Substitutions at the interface between a nanobody and a Vitis glutathione S-transferase

The nanobody covers a helical surface of a glutathione S-transferase from Vitis, where aromatic and aliphatic side chains lie among charged and polar ones. All structures and all statements about binding here come from computation, not from experiment.

Target sequence: MENPSLSLSSFLNISMKPGRMLPGCCLMIYERAKVRFWASFLNQQLFEDMGRVITSDGEAQEKATKDLFEKLTILEEGMKDFFPGGTPSINGENMGLLDILMYALFGPYKAHEEVLGMKMIDPERNSLLFSWVMALTELPVVKESTPPHEKLVALVQFIRQNALQSCVA

Starting nanobody: QVQLVESGGGLVQAGGSLRLSCTASGRTSSILIAAWFRQAPGKEREFLATVIGPGGKTYYMDSVKGRFTISRDKGKNTVYLQMDSLKPEDTAVYYCTAFLDSDVYRLYWGQGTQVTVSS

Folding the sequences together gives this model.
Amino acid sequence: MENPSLSLSSFLNISMKPGRMLPGCCLMIYERAKVRFWASFLNQQLFEDMGRVITSDGEAQEKATKDLFEKLTILEEGMKDFFPGGTPSINGENMGLLDILMYALFGPYKAHEEVLGMKMIDPERNSLLFSWVMALTELPVVKESTPPHEKLVALVQFIRQNALQSCVA
Amino acid sequence: QVQLVESGGGLVQAGGSLRLSCTASGRTSSILIAAWFRQAPGKEREFLATVIGPGGKTYYMDSVKGRFTISRDKGKNTVYLQMDSLKPEDTAVYYCTAFLDSDVYRLYWGQGTQVTVSS
């Protein structure tokens, strides 16, 4: 079984910016651990749920969707520590690990909506996450790196149809 | 050389309680962030709850919210999962995970402890 989160990362051609260890005190180590935890949450938990939503239907898809939305609520609360003013301000030259992973997950959200018929990010439910995605998608470096919408739709459709058809042969 | 060791699993009747413990081996290691996962037979591993940072903020999936409580013992490198009102659907191998102060780049996993809830 292919992992949709890995395929999506490869397709988006996103390079992770290497972290640099600062000489530091114990407070720096806590902040790094928080970034690493949320990066793991995005890269594993949310990517896996997104994959399950894309590759299933019926009751299995409904359960995966519920799990995804619950984890988005958890992520929203966690990101308040990183955006204390409530509105993200992002400089494309200083994109961090969390920005890159968030874009990898939700950059193609319009393709997900077109294929699945549901909103993956809902400004009524997750206003901070929605603002963050909008800010990321408006960055020039992101616009230059994003494949055309039709190609993203085709990729999502291909992944979904192969997964659903594997039970027939 | 650092390991996470879970304990406290076992067989319990529906409606009962268990407390799981997860201890970091090594005397210089402190748990900075911890989480609990579980894996039922034939199912994928599932995130349950986490405790983050020095303030101890906690987050829970809806399936366990109100029944499970994650906590951390600042002085002993131990994380707990108090599980109340257990249901047969909670039967699984439970794993703890943690980021430790000795290596913040590595997510450590325990070996798992079996919890079986009989009807």
């Amino acid at each position: 079984m292919e992992n949709p989160s890995l395929s999506l990362s490869s397709f988006l051609n996103i390079s992770m910016k290497p972290g640099r260890m600062l000489p530091g005190c114990c407070l720096m180590i806590y902040e790094r651990a928080k970034v690493r935890f949320w990066a793991s949450f995005l890269n594993q938990q949310l990517f896996e749920d997104m994959g399950r939503v894309i590759t299933s239907d019926g009751e299995a898809q409904e359960k995966a969707t519920k799990d995804l939305f619950e984890k988005l609520t958890i992520l929203e609360e966690g990101m308040k520590d990183f955006f204390p003013g409530g509105t993200p301000s992002i400089n494309g030259e200083n994109m961090g690990l969390l920005d890159i992973l968030m874009y990898a997950l939700f950059g193609p959200y319009k393709a997900h909506e077109e294929v699945l018929g549901m909103k993956m990010i809902d400004p009524e439910r997750n206003s901070l996450l929605f603002s963050w995605v909008m800010a990321l998608t408006e960055l020039p470096v992101v616009k230059e790196s994003t494949p055309p919408h039709e190609k993203l739709v085709a990729l999502v459709q291909f992944i979904r149809q192969n997964a659903l058809q594997s039970c027939v042969a | 050389q650092v390991q996470l060791v879970e304990s406290g699993g076992g067989l319990v009747q529906a409606g009962g309680s268990l407390r799981l413990s997860c201890t970091a081996s090594g005397r210089t290691s402190s748990i900075l962030i911890a989480a609990w996962f579980r894996q039922a037979p034939g199912k994928e591993r599932e995130f349950l709850a986490t405790v983050i940072g020095p303030g101890g903020k906690t987050y829970y999936m809806d399936s366990v919210k109100g029944r499970f409580t994650i906590s951390r013992d600042k002085g002993k490198n131990t994380v707990y999962l108090q599980m109340d009102s257990l249901k047969p659907e909670d039967t699984a191998v439970y794993y703890c995970t943690a980021f430790l102060d000795s290596d913040v780049y590595r997510l450590y996993w325990g070996q798992g402890t079996q919890v079986t809830v009989s009807s």

Residues are numbered sequentially along each chain, not by an antibody scheme. Each design is made from, and compared with, the best one so far, called the baseline.

The first design combines F99G and Y105F in CDR3, and it ranks lower than the starting nanobody. Binder Phe99 rests against target Arg36 and Phe37, whereas glycine keeps no stable contact. Phe105 retains the backbone hydrogen bond to Arg36 and lies against target Met16, Lys17 and Pro18. Losing the ring at 99 is a plausible cause, though the substitutions are not separated.

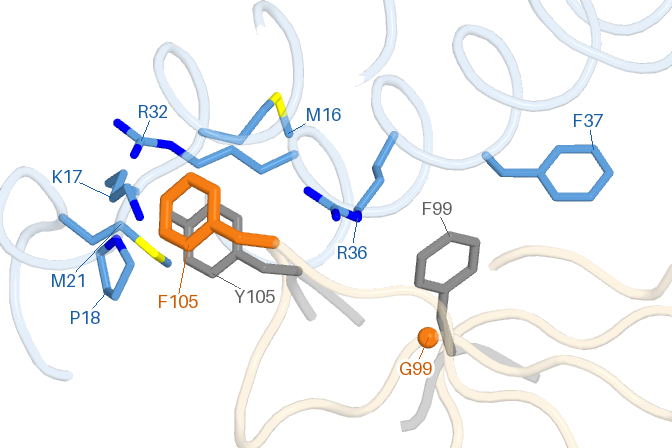
F99G and Y105F near target Met16, Lys17, Pro18, Arg36 and Phe37, with old side chains gray, new ones orange and target residues blue. Throughout, dashed lines are the polar contacts of just the one model drawn; a bond that most other predictions lack is treated as absent in the text.

With L32Y and Y105F, predicted affinity falls sharply. In the baseline, Leu32 of CDR1 fits against target Ile29, Tyr30 and Ala33, and binder Tyr105 contacts target Arg36. The variant cannot be placed reliably, so its contacts offer no explanation.

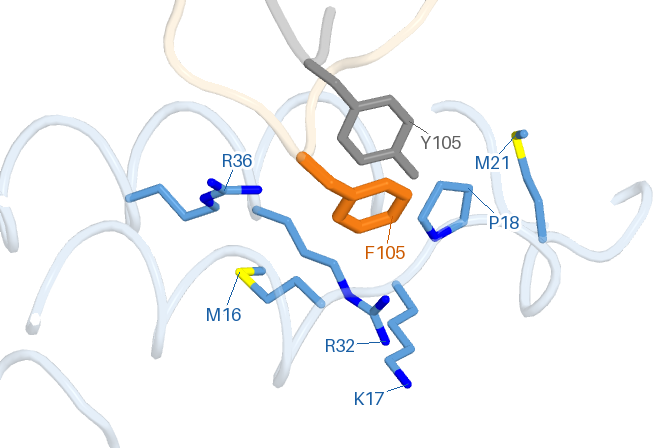
Y105F beside target Met16, Lys17, Arg32 and Arg36.

I52S, in CDR2, gives a large predicted loss. Binder Ile52 sits against target Lys34, Phe37 and Trp38, and with serine no dependable binding orientation emerges. A small polar side chain probably cannot cover this largely aromatic patch.

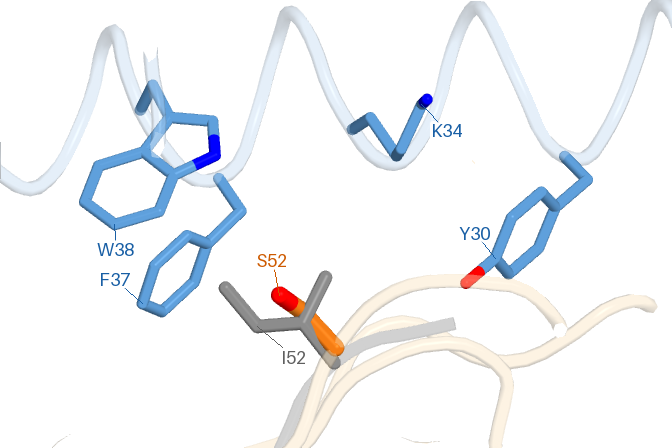
I52S among target Tyr30, Lys34, Phe37 and Trp38.

Pairing K57Y with V104W ranks far lower. Binder Lys57 forms a salt bridge with target Asp81, and Val104 of CDR3 touches target Ile29. The variant's placement is uncertain; either the missing charge or the bulk of tryptophan could be responsible.

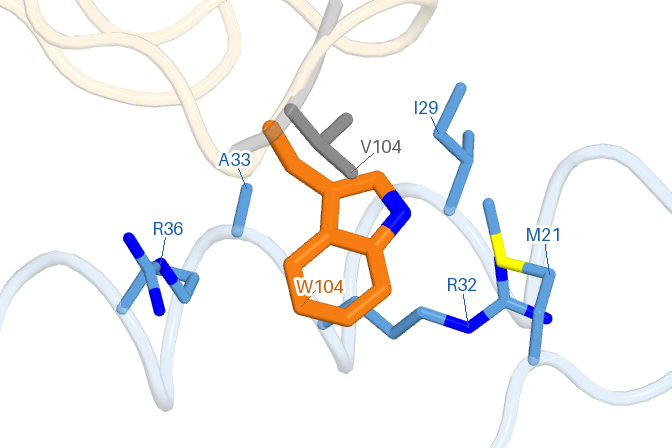
V104W, superimposed on the baseline pose, near target Ile29, Arg32, Ala33 and Arg36.

L107Y, in CDR3, brings a large predicted gain and becomes the baseline. Leucine only grazes target Ser40, while tyrosine settles against it, suggesting that the longer side chain fills unused space. The gain comes despite the loss of the backbone hydrogen bond from binder Tyr105 to target Arg36.

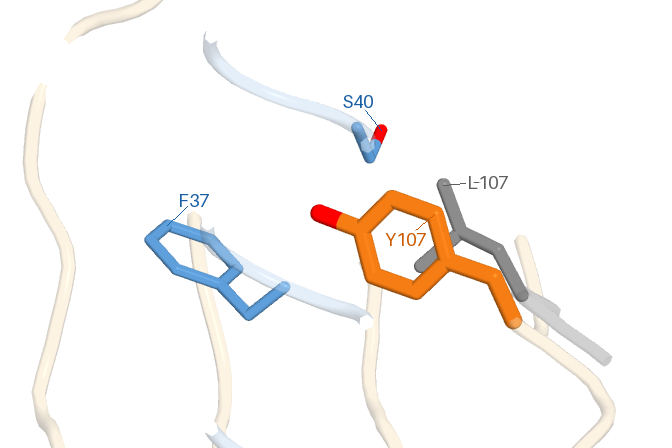
L107Y beside target Phe37 and Ser40.

When L32P is added, predicted binding is greatly reduced. In this baseline, binder Leu32 contacts target Tyr30 and Ala33. Proline keeps only Tyr30, and binder Val104 also leaves target Ile29. Proline's shorter reach and constrained backbone may both disturb the fit.

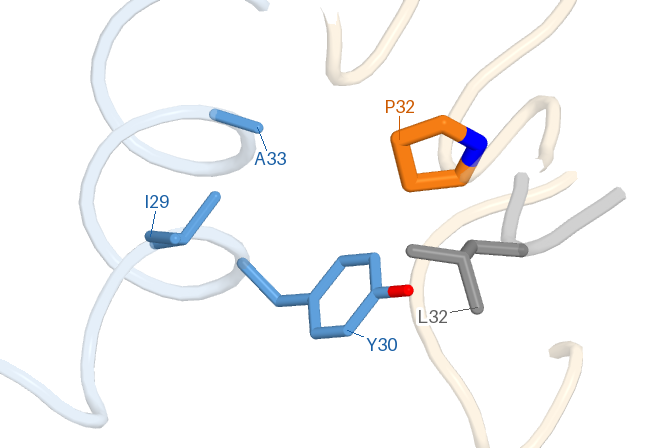
L32P with target Ile29, Tyr30 and Ala33.

The design carrying I33T and I52M ranks far lower. Binder Ile33 spans target Ala33, Lys34 and Phe37, but threonine reaches only Ala33. Met52 keeps the same partners as Ile52, so the smaller, more polar residue at 33 is the likelier cause, although neither substitution is tested alone.

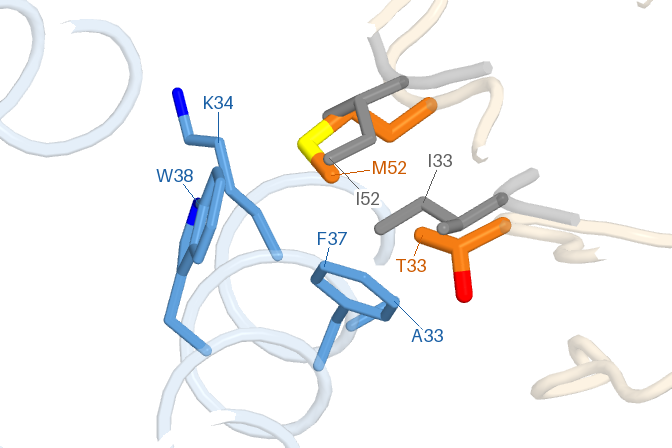
I33T and I52M against target Ala33, Lys34, Phe37 and Trp38.

L32R together with P54Y produces a large predicted loss. Binder Leu32 and Pro54 both lean on target Tyr30, and the leucine also meets target Ala33. Two bigger side chains, one charged, might crowd this spot, but the modelled complex is too uncertain to show it.

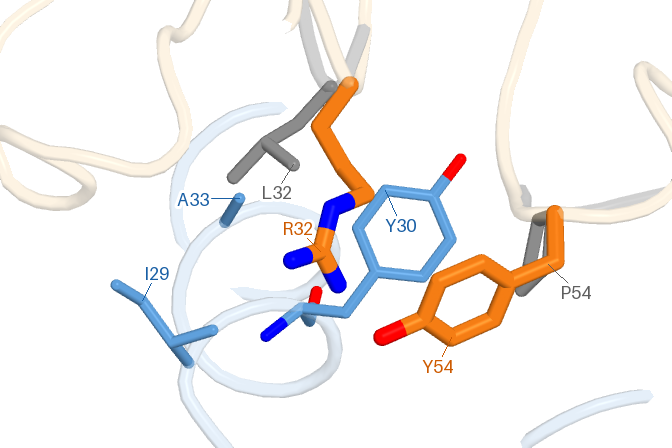
L32R and P54Y, superimposed on the baseline pose, near target Ile29, Tyr30 and Ala33.

With I52L and Y107E, predicted affinity rises, and both are carried forward. Binder Leu52 stays on target Phe37 and Trp38 but gives up Lys34. Glu107 replaces the tyrosine's packing against target Ser40 with a hydrogen bond. A carboxylate suits a serine hydroxyl, which may explain the gain, though the leucine could also contribute.

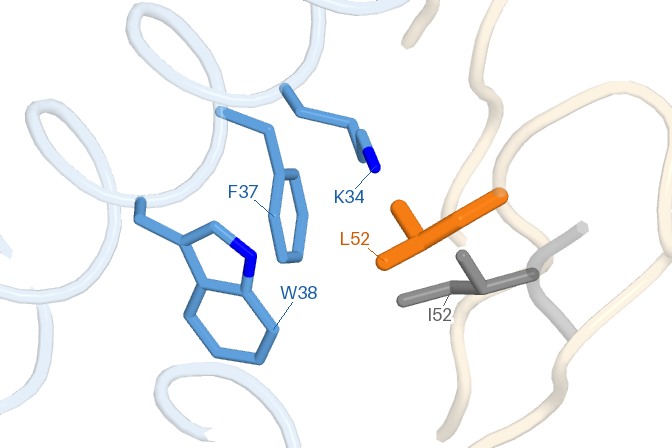
I52L beside target Lys34, Phe37 and Trp38.

The next design adds L52F and Y105E; predicted binding is improved, making it the baseline. Binder Phe52 regains target Lys34 while keeping Phe37 and Trp38. Before the change, binder Tyr105 lies against target Met16, Lys17 and Arg36 and hydrogen-bonds to the backbone of the first two. Glu105 instead forms salt bridges with target Arg32 and Arg36, and binder Val104 gains contact with Arg32. Fuller packing and complementary charge may both help.

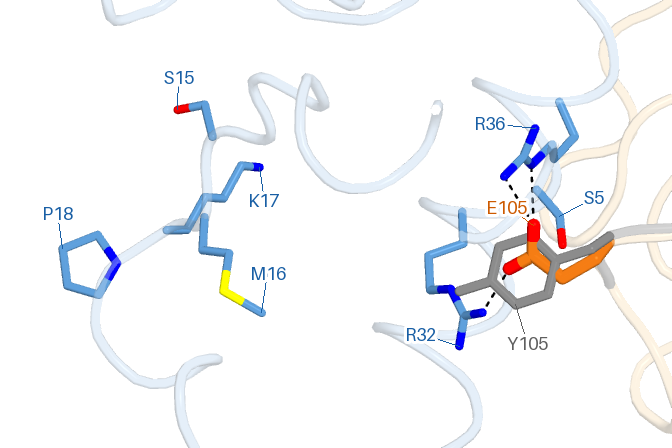
Y105E near target Met16, Lys17, Arg32 and Arg36.

F52Y alone ranks lower. The tyrosine hydrogen-bonds to target Trp38 and Asp81 and still touches Lys34 and Trp38, but it loses phenylalanine's contact with target Phe37. The new bonds apparently do not repay the lost packing and the cost of taking a hydroxyl out of water.

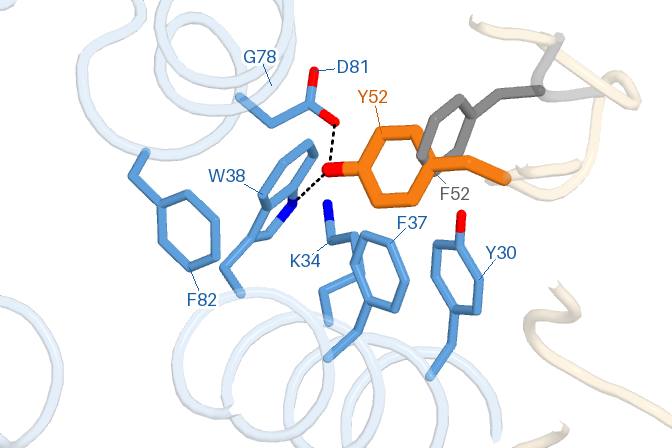
F52Y among target Lys34, Phe37, Trp38 and Asp81.

F99Y with E105D leaves predicted binding essentially unchanged, and the baseline stands. Binder Tyr99 keeps the ring's contacts with target Arg36 and Phe37 and adds a hydrogen bond to the Arg36 backbone. The shorter Asp105 pairs with Arg36 but not target Arg32, and binder Glu107 loses its bond to target Ser40. These effects may cancel.

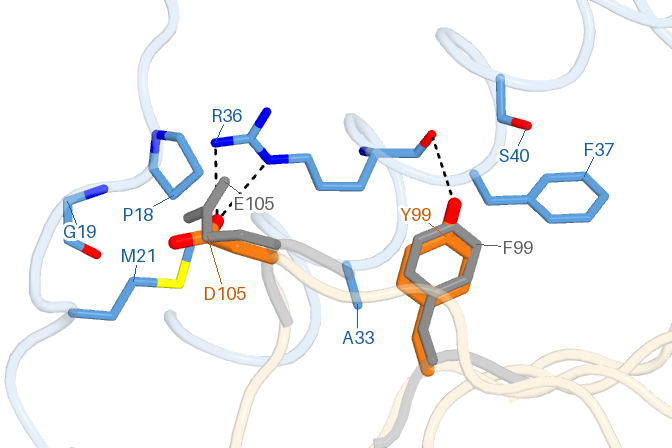
F99Y and E105D near target Arg36, Phe37 and Ser40.

Combining I33F and V104E gives a predicted loss. Binder Phe33 adds target Tyr30 to isoleucine's partners, while Glu104 keeps valine's contacts and adds target Ala33 and a salt bridge to Arg32. The framework also gains contacts. However, binder Leu32, Phe52 and Tyr59 part from target Tyr30, Lys34 and Trp38, respectively, so the larger residues may displace well-seated neighbours.

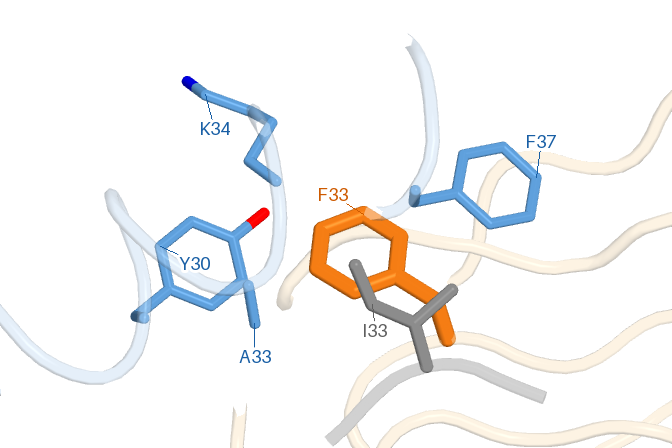
I33F against target Tyr30, Ala33, Lys34 and Phe37.

For L32Y plus E105M, predicted affinity falls steeply. Binder Tyr32 lacks leucine's contact with target Ile29. Met105 touches target Arg36 and makes a backbone hydrogen bond to it, but cannot replace the salt bridges. Binder Val104 also leaves target Arg32, and Glu107 loses its bond to target Ser40. Both substitutions could contribute.

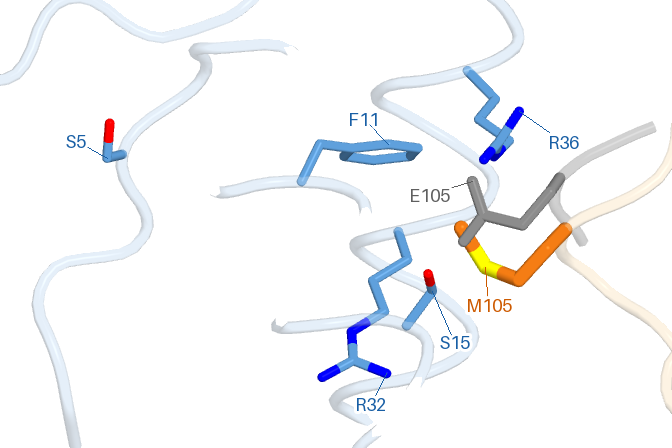
E105M near target Phe11, Ser15, Arg32 and Arg36.

G53N, in CDR2, ranks about level with the baseline and is not kept. Glycine makes a backbone hydrogen bond to target Tyr30, whereas asparagine only brushes that residue, which suggests that the bond contributes little.

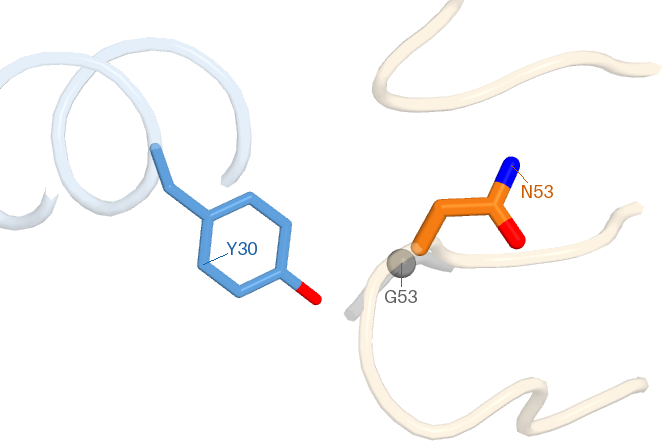
G53N beside target Tyr30.

With L32I and F52Y, predicted binding is strongly reduced. Binder Ile32 keeps target Tyr30 and Ala33 but loses Ile29, and Tyr52 again leaves target Phe37, this time without hydrogen bonds. The loss exceeds that of F52Y alone, implying that even the branching of the side chain at 32 matters in this setting.

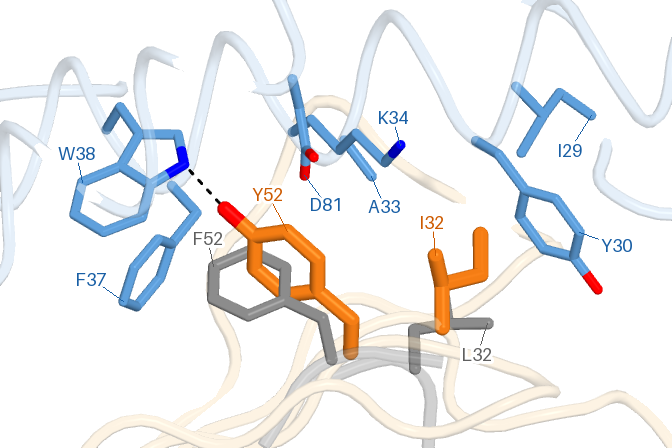
L32I and F52Y with target Ile29, Tyr30, Ala33, Lys34, Phe37 and Trp38.

The design with L32A and F52T ranks lower. Binder Ala32 retains only target Tyr30, and Thr52 gives up phenylalanine's packing for a faint contact with target Phe37. Binder Val104 leaves target Ile29, while Tyr59 gains target Gly78. Reduced hydrophobic coverage probably accounts for the loss, but the contacts do not explain why it is milder than the previous one.

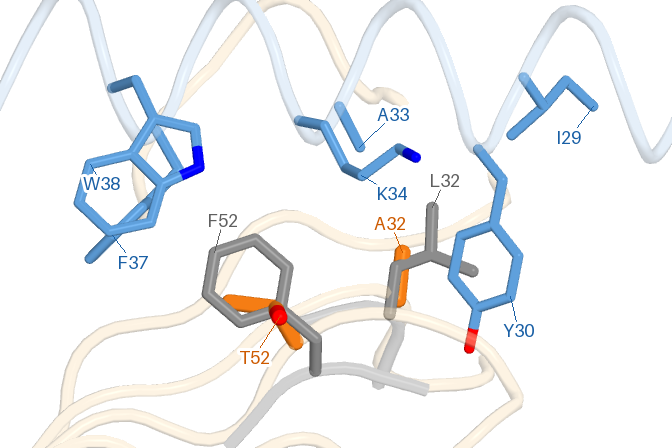
L32A and F52T with target Ile29, Tyr30, Ala33, Lys34, Phe37 and Trp38.

The best design overall carries I52F, Y105E and L107E relative to the starting nanobody. It ranks far higher than the start, and its interface is predicted with confidence.

Final nanobody: QVQLVESGGGLVQAGGSLRLSCTASGRTSSILIAAWFRQAPGKEREFLATVFGPGGKTYYMDSVKGRFTISRDKGKNTVYLQMDSLKPEDTAVYYCTAFLDSDVEREYWGQGTQVTVSS

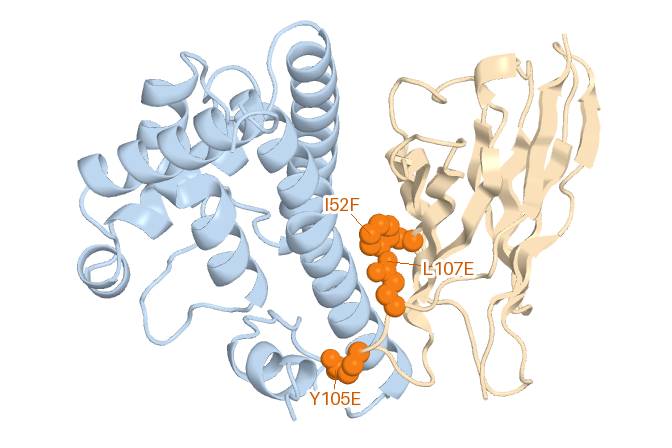
The final complex, with the target pale blue, the binder pale orange and the side chains of I52F, Y105E and L107E as orange spheres.

On this target, the predictions favor a hydrophobic centre with polar partners beside it. Binder Leu32 and Ile33 cover the helix face from target Ile29 to Phe37, a sizeable nonpolar residue at 52 (phenylalanine in the best design) covers target Phe37 and Trp38, and an aromatic ring at 99 lies against target Arg36 and Phe37. Nearby, they favor glutamate at 105, which reaches both target Arg32 and Arg36, and tyrosine or glutamate at 107 to engage target Ser40. Binder Lys57 remains paired with target Asp81. Several of these preferences rest on paired substitutions and are therefore tentative.

The predictions disfavor replacing binder Leu32 or Ile33, putting a small or hydroxyl-bearing residue at 52, and removing the ring at 99 or the negative charge at 105. Additional hydrogen bonds and salt bridges appear worthwhile only when the central packing stays intact.